# Reading the strand surface of a bifidobacterial ATP-binding protein

Let's begin with a tyrosine. It lay among the strands of our target, an ATP-binding protein from Bifidobacterium bifidum, where a lysine and a cluster of phenylalanines from a 92-residue minibinder gathered around it.

Here is the target: MRRLCDALREELAGKGFHGGFALHDNGLMEDIDPDHMTLLGELLNEIAHNIIRHCPAGCEFDCSVMLHDDVAEVTQYNSVTHPADKSETAVSTRMGLGLCRDRLLHIGGMLRTEVEDGTWMLYARVPLTHQT

And here is the starting binder: GTTLYAQVVGEHAFVLLVEPDEDPGYVRVLKLYVDDDGRVTGFPFRVRRGFDLRAFFPFFREISLEELERRVARYPERYERLLRIVRRELAR

In silico complex, binder last:
């Protein structure tokens, strides 16, 4: 997980985006499900991809991943700077994140997104252990 | 005035400072945390008045400055600058 976050942070910086992409690892319990950890990685990739696709170069962003116990919590923000974003950008973002949302709901997690006053906001909760 | 919300887990704390905007239809929010390099990072944004930040970010709890200081007291060098910013914003 650390390597992925570092790689995504470096990629965003290399493409001219300004912001933080931080991993706050407070330790995880045993029996972490590798499929759920893969889903977390796919979510983070989709978040970074959406920043690249939908924000002008130089837009500000912030992404934080808090790992603790058997859960990951993700918060993410970025500026949206043009009126067209409320139509085309939102549809494209929903399609990519819609698959992540469905998979998160299936495992007992959640994904919330909102645009407020030109700021995209995301919260996700990713269970990292089996939920039977 | 300015309201303080936080999530504190182990050595990590995320802070939201929420204050009235000049436009009464909005509130200003500042997210603060200490990043992987030990630097204080902030992200300012604005939401409509009445947007339920607590429902959207269910892990944030309203706390006092004194409680935040107590929760991060084990890491004084890590949080010195963040707490200075919080104190300044609460005093405005």
């Amino acid at each position: 997980m650390r390597r992925l976050c570092d790689a995504l942070r470096e990629e965003l910086a290399g493409k001219g985006f300004h912001g933080g992409f931080a991993l706050h690892d407070n330790g995880l319990m045993e029996d972490i499900d590798p499929d759920h950890m893969t889903l977390l990685g796919e979510l983070l990739n989709e978040i970074a991809h959406n920043i690249i696709r939908h924000c002008p170069a130089g837009c500000e962003f912030d992404c934080s991943v808090m790992l603790h116990d058997d859960v990951a919590e993700v918060t993410q923000y970025n500026s949206v700077t043009h009126p067209a974003d409320k139509s085309e950008t939102a549809v494209s973002t929903r399609m990519g994140l819609g698959l992540c949302r469905d998979r998160l709901l299936h495992i007992g997690g959640m994904l919330r997104t909102e645009v407020e006053d030109g700021t995209w906001m995301l919260y996700a909760r990713v269970p990292l252990t089996h939920q039977t | 005035g300015t309201t303080l919300y936080a999530q504190v887990v182990g050595e990590h704390a995320f802070v939201l400072l929420v204050e009235p905007d000049e436009d009464p239809g909005y509130v200003r929010v500042l997210k603060l945390y200490v990043d992987d390099d030990g630097r204080v990072t902030g992200f300012p944004f604005r939401v409509r008045r009445g947007f339920d930040l607590r429902a959207f970010f269910p892990f944030f709890r309203e706390i006092s400055l004194e409680e935040l200081e107590r929760r991060v007291a084990r890491y004084p060098e890590r949080y010195e600058r963040l707490l200075r910013i919080v104190r300044r914003e609460l005093a405005r």

Every structure I describe was computed rather than measured, so take each effect on binding as a prediction.

That tyrosine was the target's Y77. The site extended across its D62, H24 and M66, and across M121 and Y123 to the acidic E114, E116 and D117. All replacements were in the binder, and each mutant was built from, and compared with, the best design so far.

## Around the target's R2 and D62

We start in a binder loop, with D to M at position 36. Predicted affinity was about the same, and the replacement was not kept. The aspartate had formed a salt bridge with the target's R2 and a hydrogen bond to the L23 backbone, but it also lay near the negative D6. Methionine only brushed L23. Perhaps losing the repulsion offset losing the attractions.

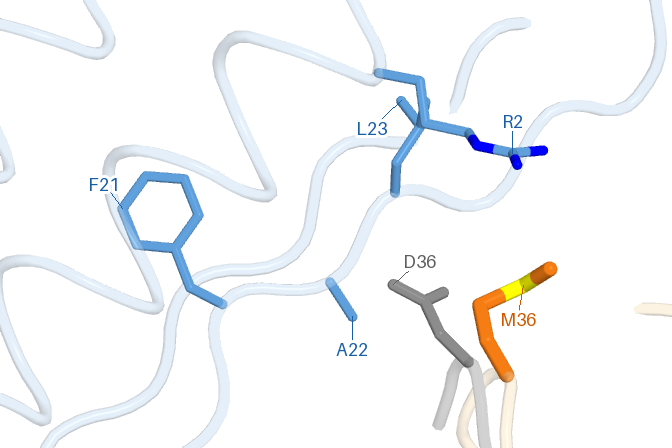
D to M at position 36, with the old side chain gray, the new one orange, and target residues R2, F21, A22 and L23 blue. Throughout, dashed lines are the polar contacts of just the one model drawn; the text goes by what most predictions agree on, which may be fewer bonds.

Next came K to L at position 31 and Y to L at position 33, both in the third strand. Predicted affinity was lower. The lysine had paired with the target's D62 and hydrogen-bonded to S64 and T75, while the tyrosine had touched H24 and hydrogen-bonded to D62. The leucines still met Y77 and D62, but could supply none of those polar bonds. That probably mattered, though we cannot divide the cost between them.

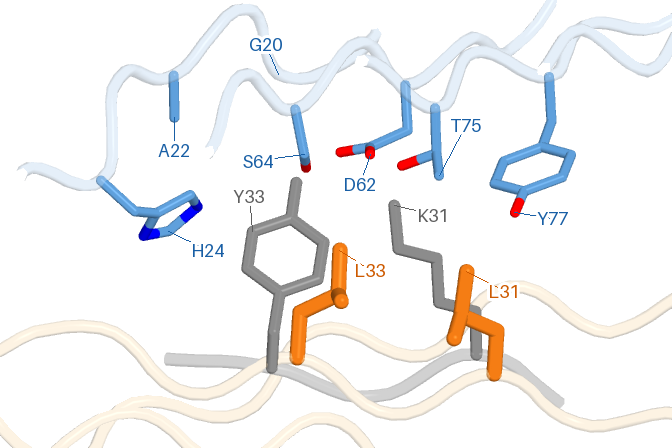
K to L at position 31 and Y to L at position 33, near target H24, D62, S64, T75 and Y77.

With F to Y at position 43, in the fourth strand, predicted affinity hardly moved. Phenylalanine had rested against the target's E60, F61, D62, Y77 and N78. Tyrosine kept E60, reached H18 and G19, and made a backbone hydrogen bond with Y77. It looked like an even trade, and phenylalanine stayed.

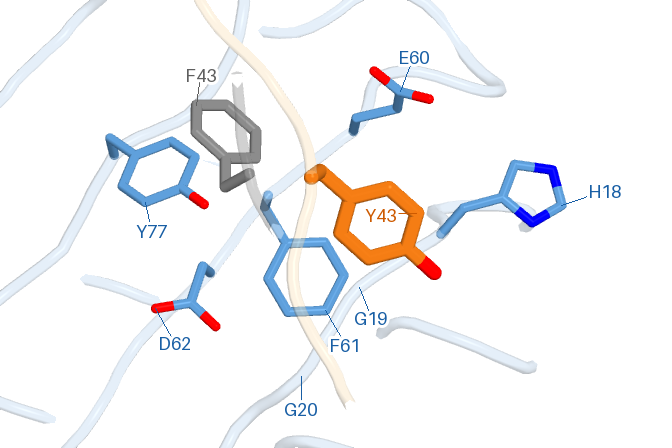
F to Y at position 43, among target H18, G19, E60, D62 and Y77.

## The patch around the target's Y123

Pairing R to Q at position 46 with F to L at position 57 lowered predicted affinity. In the fourth strand, a salt bridge to the target's D117 became a hydrogen bond. In the following loop, the ring that had covered the target's T75, Y77 and Y123 gave way to a leucine that scarcely reached T75 and Y77. Either loss could have been responsible.

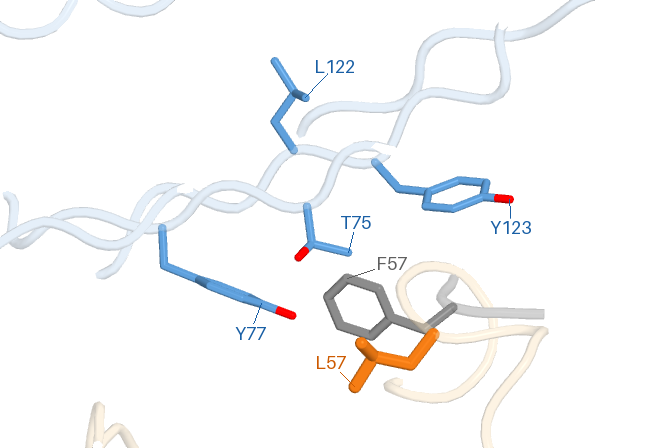
F to L at position 57, beside target T75, Y77 and Y123.

Now take two loop replacements, E to S at position 11 and F to E at position 56. Predicted affinity was far lower. This mutant could not be placed reliably on the target, so we have only the old contacts. The binder's E11 had just grazed N26, whereas its F56 had nestled among the target's R112 to E114 and M121 to Y123. A carboxylate plausibly suited that partly greasy patch poorly, especially beside E114, but it was not tested alone.

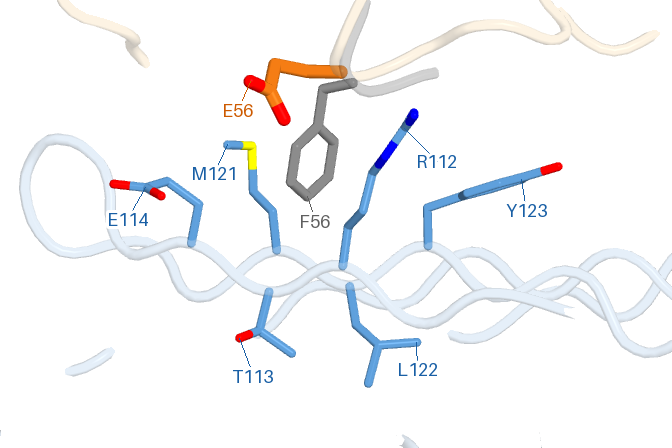
F to E at position 56, laid onto the earlier design's pose beside target R112, E114, M121 and Y123.

## The strands bearing the target's H24 and M66

In the second strand, F to I at position 14 gave higher predicted affinity. Isoleucine kept the ring's contacts with the target's H24 and M66 and gave up S64. Meanwhile, the binder's Q7 reached M66, its H12 hydrogen-bonded to the D25 backbone, and its K31 settled against D62. The smaller side chain may have let its neighbors fit more closely. This became the best design so far.

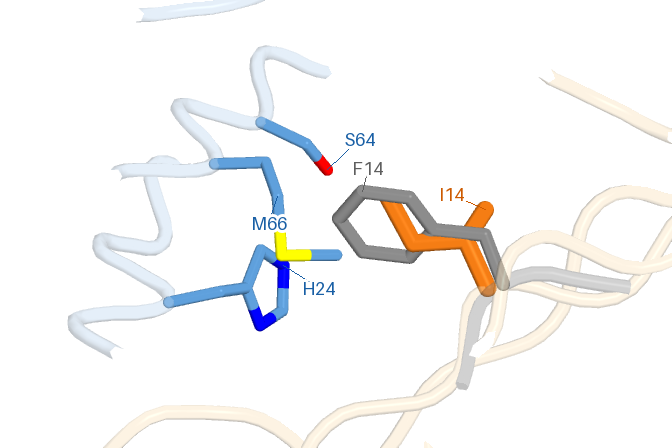
F to I at position 14, facing target H24, S64 and M66.

Onto that design went E to P at position 11 and T to H at position 41, leaving predicted affinity essentially level. Proline, like glutamate, only skimmed the target's N26. In the fourth strand, histidine added faint contact with G19 and G20 to the faint contact threonine had made with D62. Neither replacement was retained from this mutant.

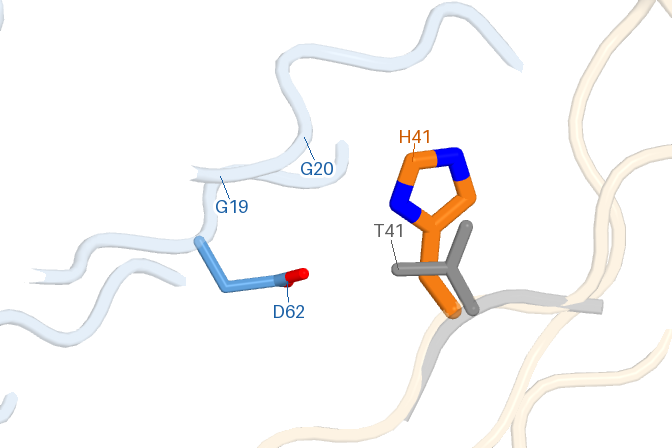
T to H at position 41, near target G19, G20 and D62.

## The target's acidic stretch and glycine pair

The next mutant combined V to R at position 34 with F to L at position 51, and its predicted affinity was lower. Position 34, in the third strand, remained at the fringe of the target's H24. In the loop, leucine held on to the target's E116 and M121 but lost E114, and the binder's F56 lost L122 and its backbone hydrogen bond with R112. The loop may have loosened, although the arginine could also have contributed.

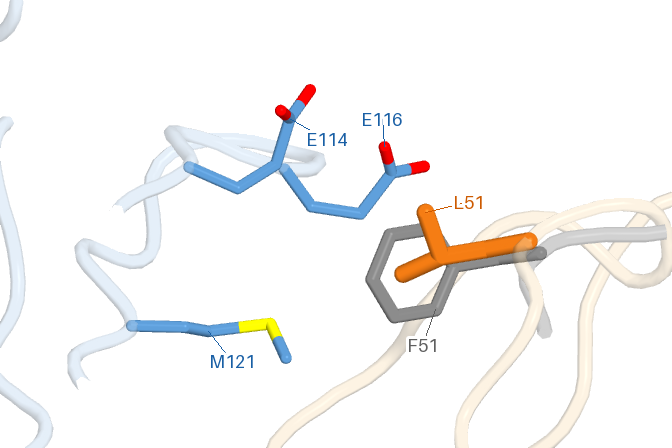
F to L at position 51, against target E114, E116 and M121.

R to H at position 48 made no real difference to predicted affinity. This fourth-strand residue kept its backbone hydrogen bond with the target's E116, and histidine added a side-chain bond to it. A backbone interaction can survive a change of side chain, which may explain the tolerance. Arginine stayed.

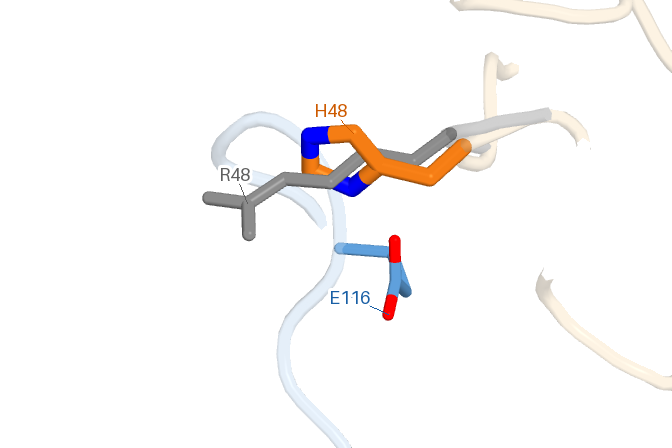
R to H at position 48, beside target E116.

Then T to H at position 41 was tried alone, and predicted affinity held steady. A glancing contact with the target's D62 was exchanged for equally light ones with G19 and G20, apparently too little to matter. The best design so far was unchanged.

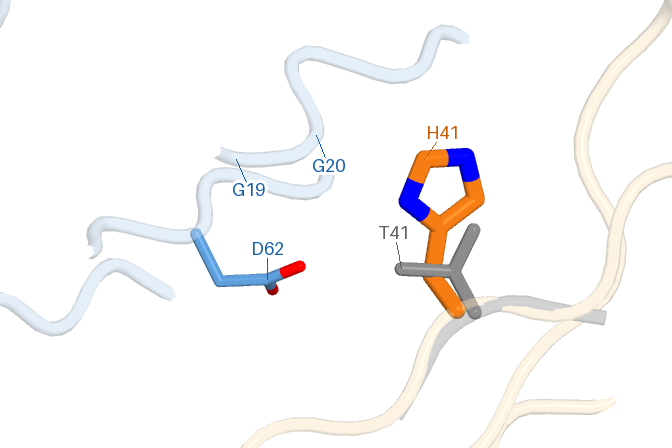
T to H at position 41, with target G19, G20 and D62.

## The surfaces around the target's M121 and Y77

For F to Y at position 56, predicted affinity was again similar. The new ring still lay against the target's R112, T113 and M121 to Y123. Hydrogen bonds to E114 and the T113 backbone appeared, while the backbone bond with R112 went. The patch seemed to accept either aromatic residue, and phenylalanine remained.

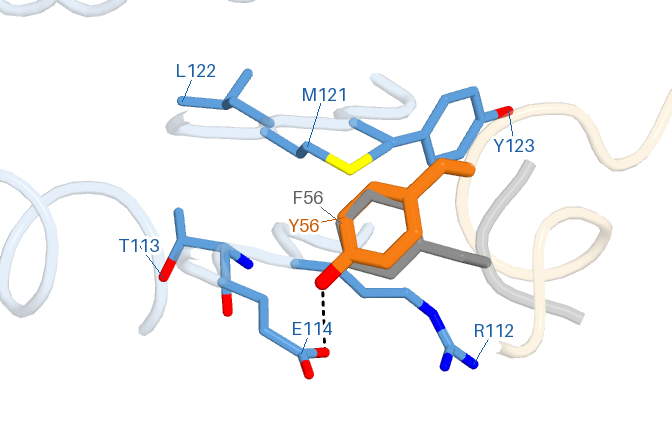
F to Y at position 56, among target R112, T113, E114, M121 and Y123.

Together, D to I at position 36 and F to K at position 43 made predicted affinity much lower. Isoleucine forfeited the aspartate's salt bridges, here to the target's R2 and R9, and its bond to the L23 backbone. Lysine gained a salt bridge with E60 but lost the ring's contact with F61 and D62. Since methionine had been tolerated at position 36, I suspect the missing ring, though this pair cannot prove it.

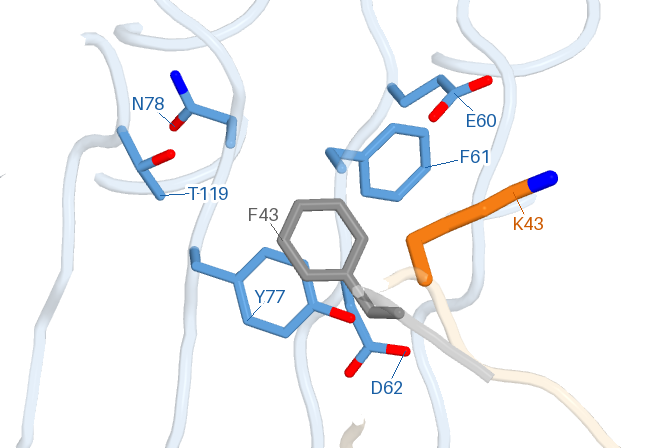
F to K at position 43, near target E60, F61, D62 and Y77.

What about K to M at position 31 with F to L at position 56? Predicted affinity was far lower, and no trustworthy bound arrangement emerged. Methionine could not have reproduced the lysine's bonds to the target's D62, S64 and T75, and leucine offered less surface than the ring had to M121 and Y123. Either or both might explain the drop.

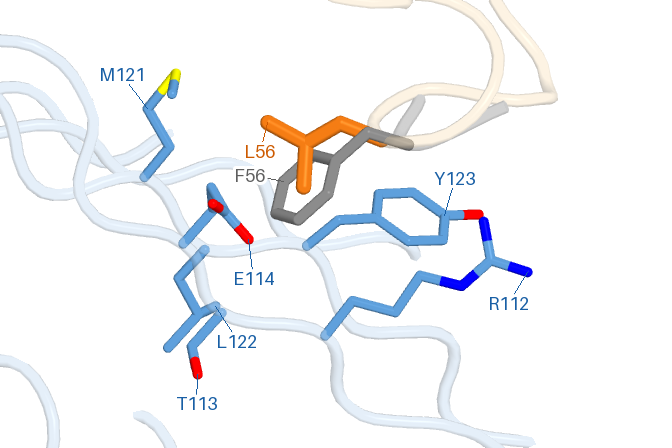
F to L at position 56, laid onto the earlier design's pose near target R112, M121, L122 and Y123.

## The rim, from the target's N26 to D117

Back in the binder's loops, E to P at position 11 came with F to A at position 60. Predicted affinity was higher, and both were carried forward. Position 11 still only grazed the target's N26, and neither residue at position 60 made lasting contact, so their own contacts do not explain the gain. Elsewhere, the binder's F43, A55 and F59 picked up N78, R112 and E73, respectively, while other contacts lapsed. The loops may have shifted, but neither replacement was tested alone.

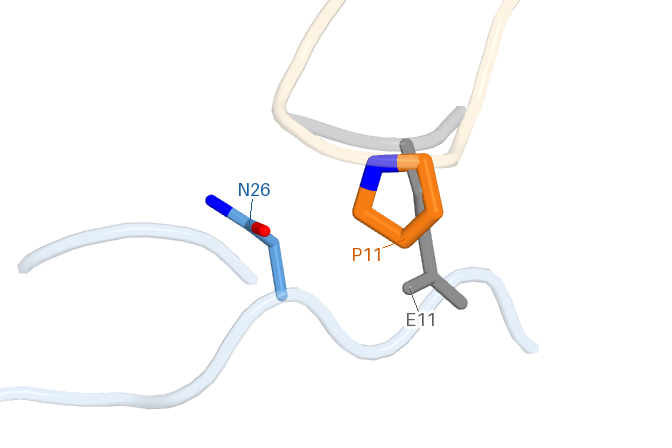
E to P at position 11, beside target N26.

A mutant with I to F at position 14 and Y to R at position 26 showed lower predicted affinity. The third-strand arginine kept tyrosine's contact with the target's D117 and added a salt bridge. The restored phenylalanine, however, did not hold H24 and M66 as isoleucine had, and the binder's Q7 slipped off M66. That agreed with the earlier preference for isoleucine, without ruling out a cost from arginine.

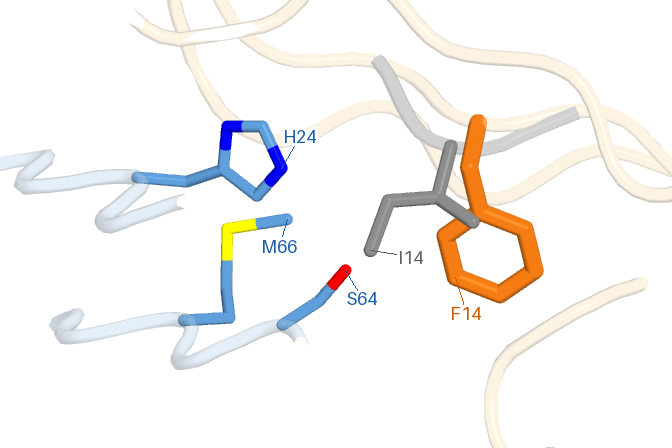
I to F at position 14, with target H24, S64 and M66.

Combining T to H at position 41 with F to A at position 59 raised predicted affinity, and both were kept. Histidine now rested on the target's G20, which threonine had only brushed. Alanine surrendered the loop ring's contacts with T75 and Y123 and scarcely reached E73, while the binder's H12 gained contact with D25. Histidine alone had been neutral on an earlier design, so the gain may have needed the alanine or the altered loops. The contacts leave that open.

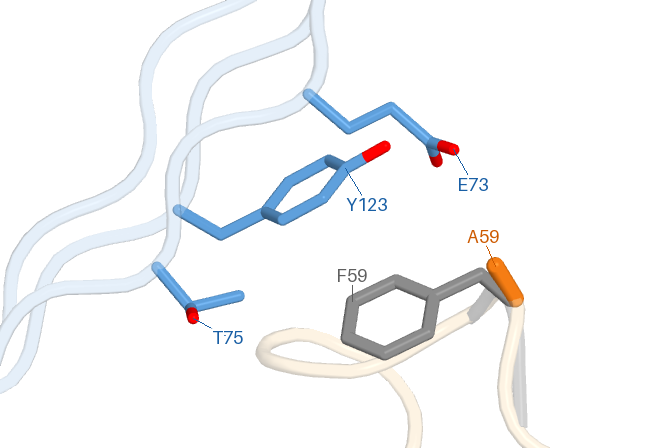
F to A at position 59, near target E73, T75 and Y123.

## The whole interface

That mutant was the best overall, with far higher predicted affinity than the start and a confidently modeled interface. It carried E to P at position 11, F to I at position 14, T to H at position 41, F to A at position 59 and F to A at position 60.

Here is its sequence: GTTLYAQVVGPHAIVLLVEPDEDPGYVRVLKLYVDDDGRVHGFPFRVRRGFDLRAFFPAAREISLEELERRVARYPERYERLLRIVRRELAR

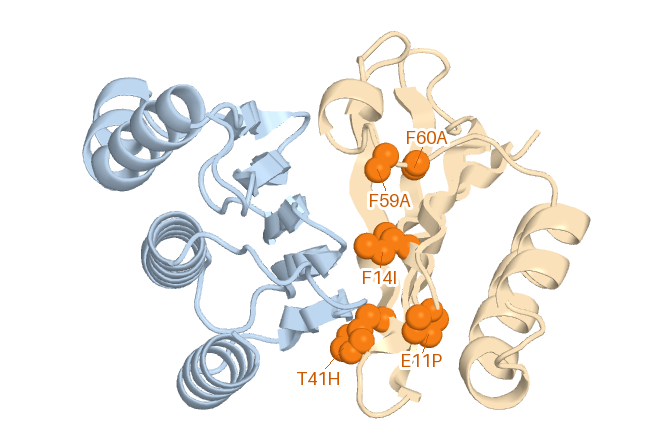
The final complex, with the target pale blue, the binder pale orange, and side chains that differ from the start as orange spheres.

So what did this target want? The predictions favored polar partners for its D62, supplied by the binder's K31 and Y33, and isoleucine over phenylalanine at position 14, against its H24 and M66. They favored keeping rings at binder positions 43, 51, 56 and 57, over the surface around the target's T75, Y77 and M121, with tyrosine tolerated at 43 and 56. The binder's F45 also met Y77, but was never varied.

At the rim, the predictions favored binder P11 with A60, and H41 with A59, so not every ring was needed. What they argued against, always in paired replacements, was making positions 31 and 33 nonpolar, or exchanging the rings at 43, 51, 56 and 57 for leucine or a charge.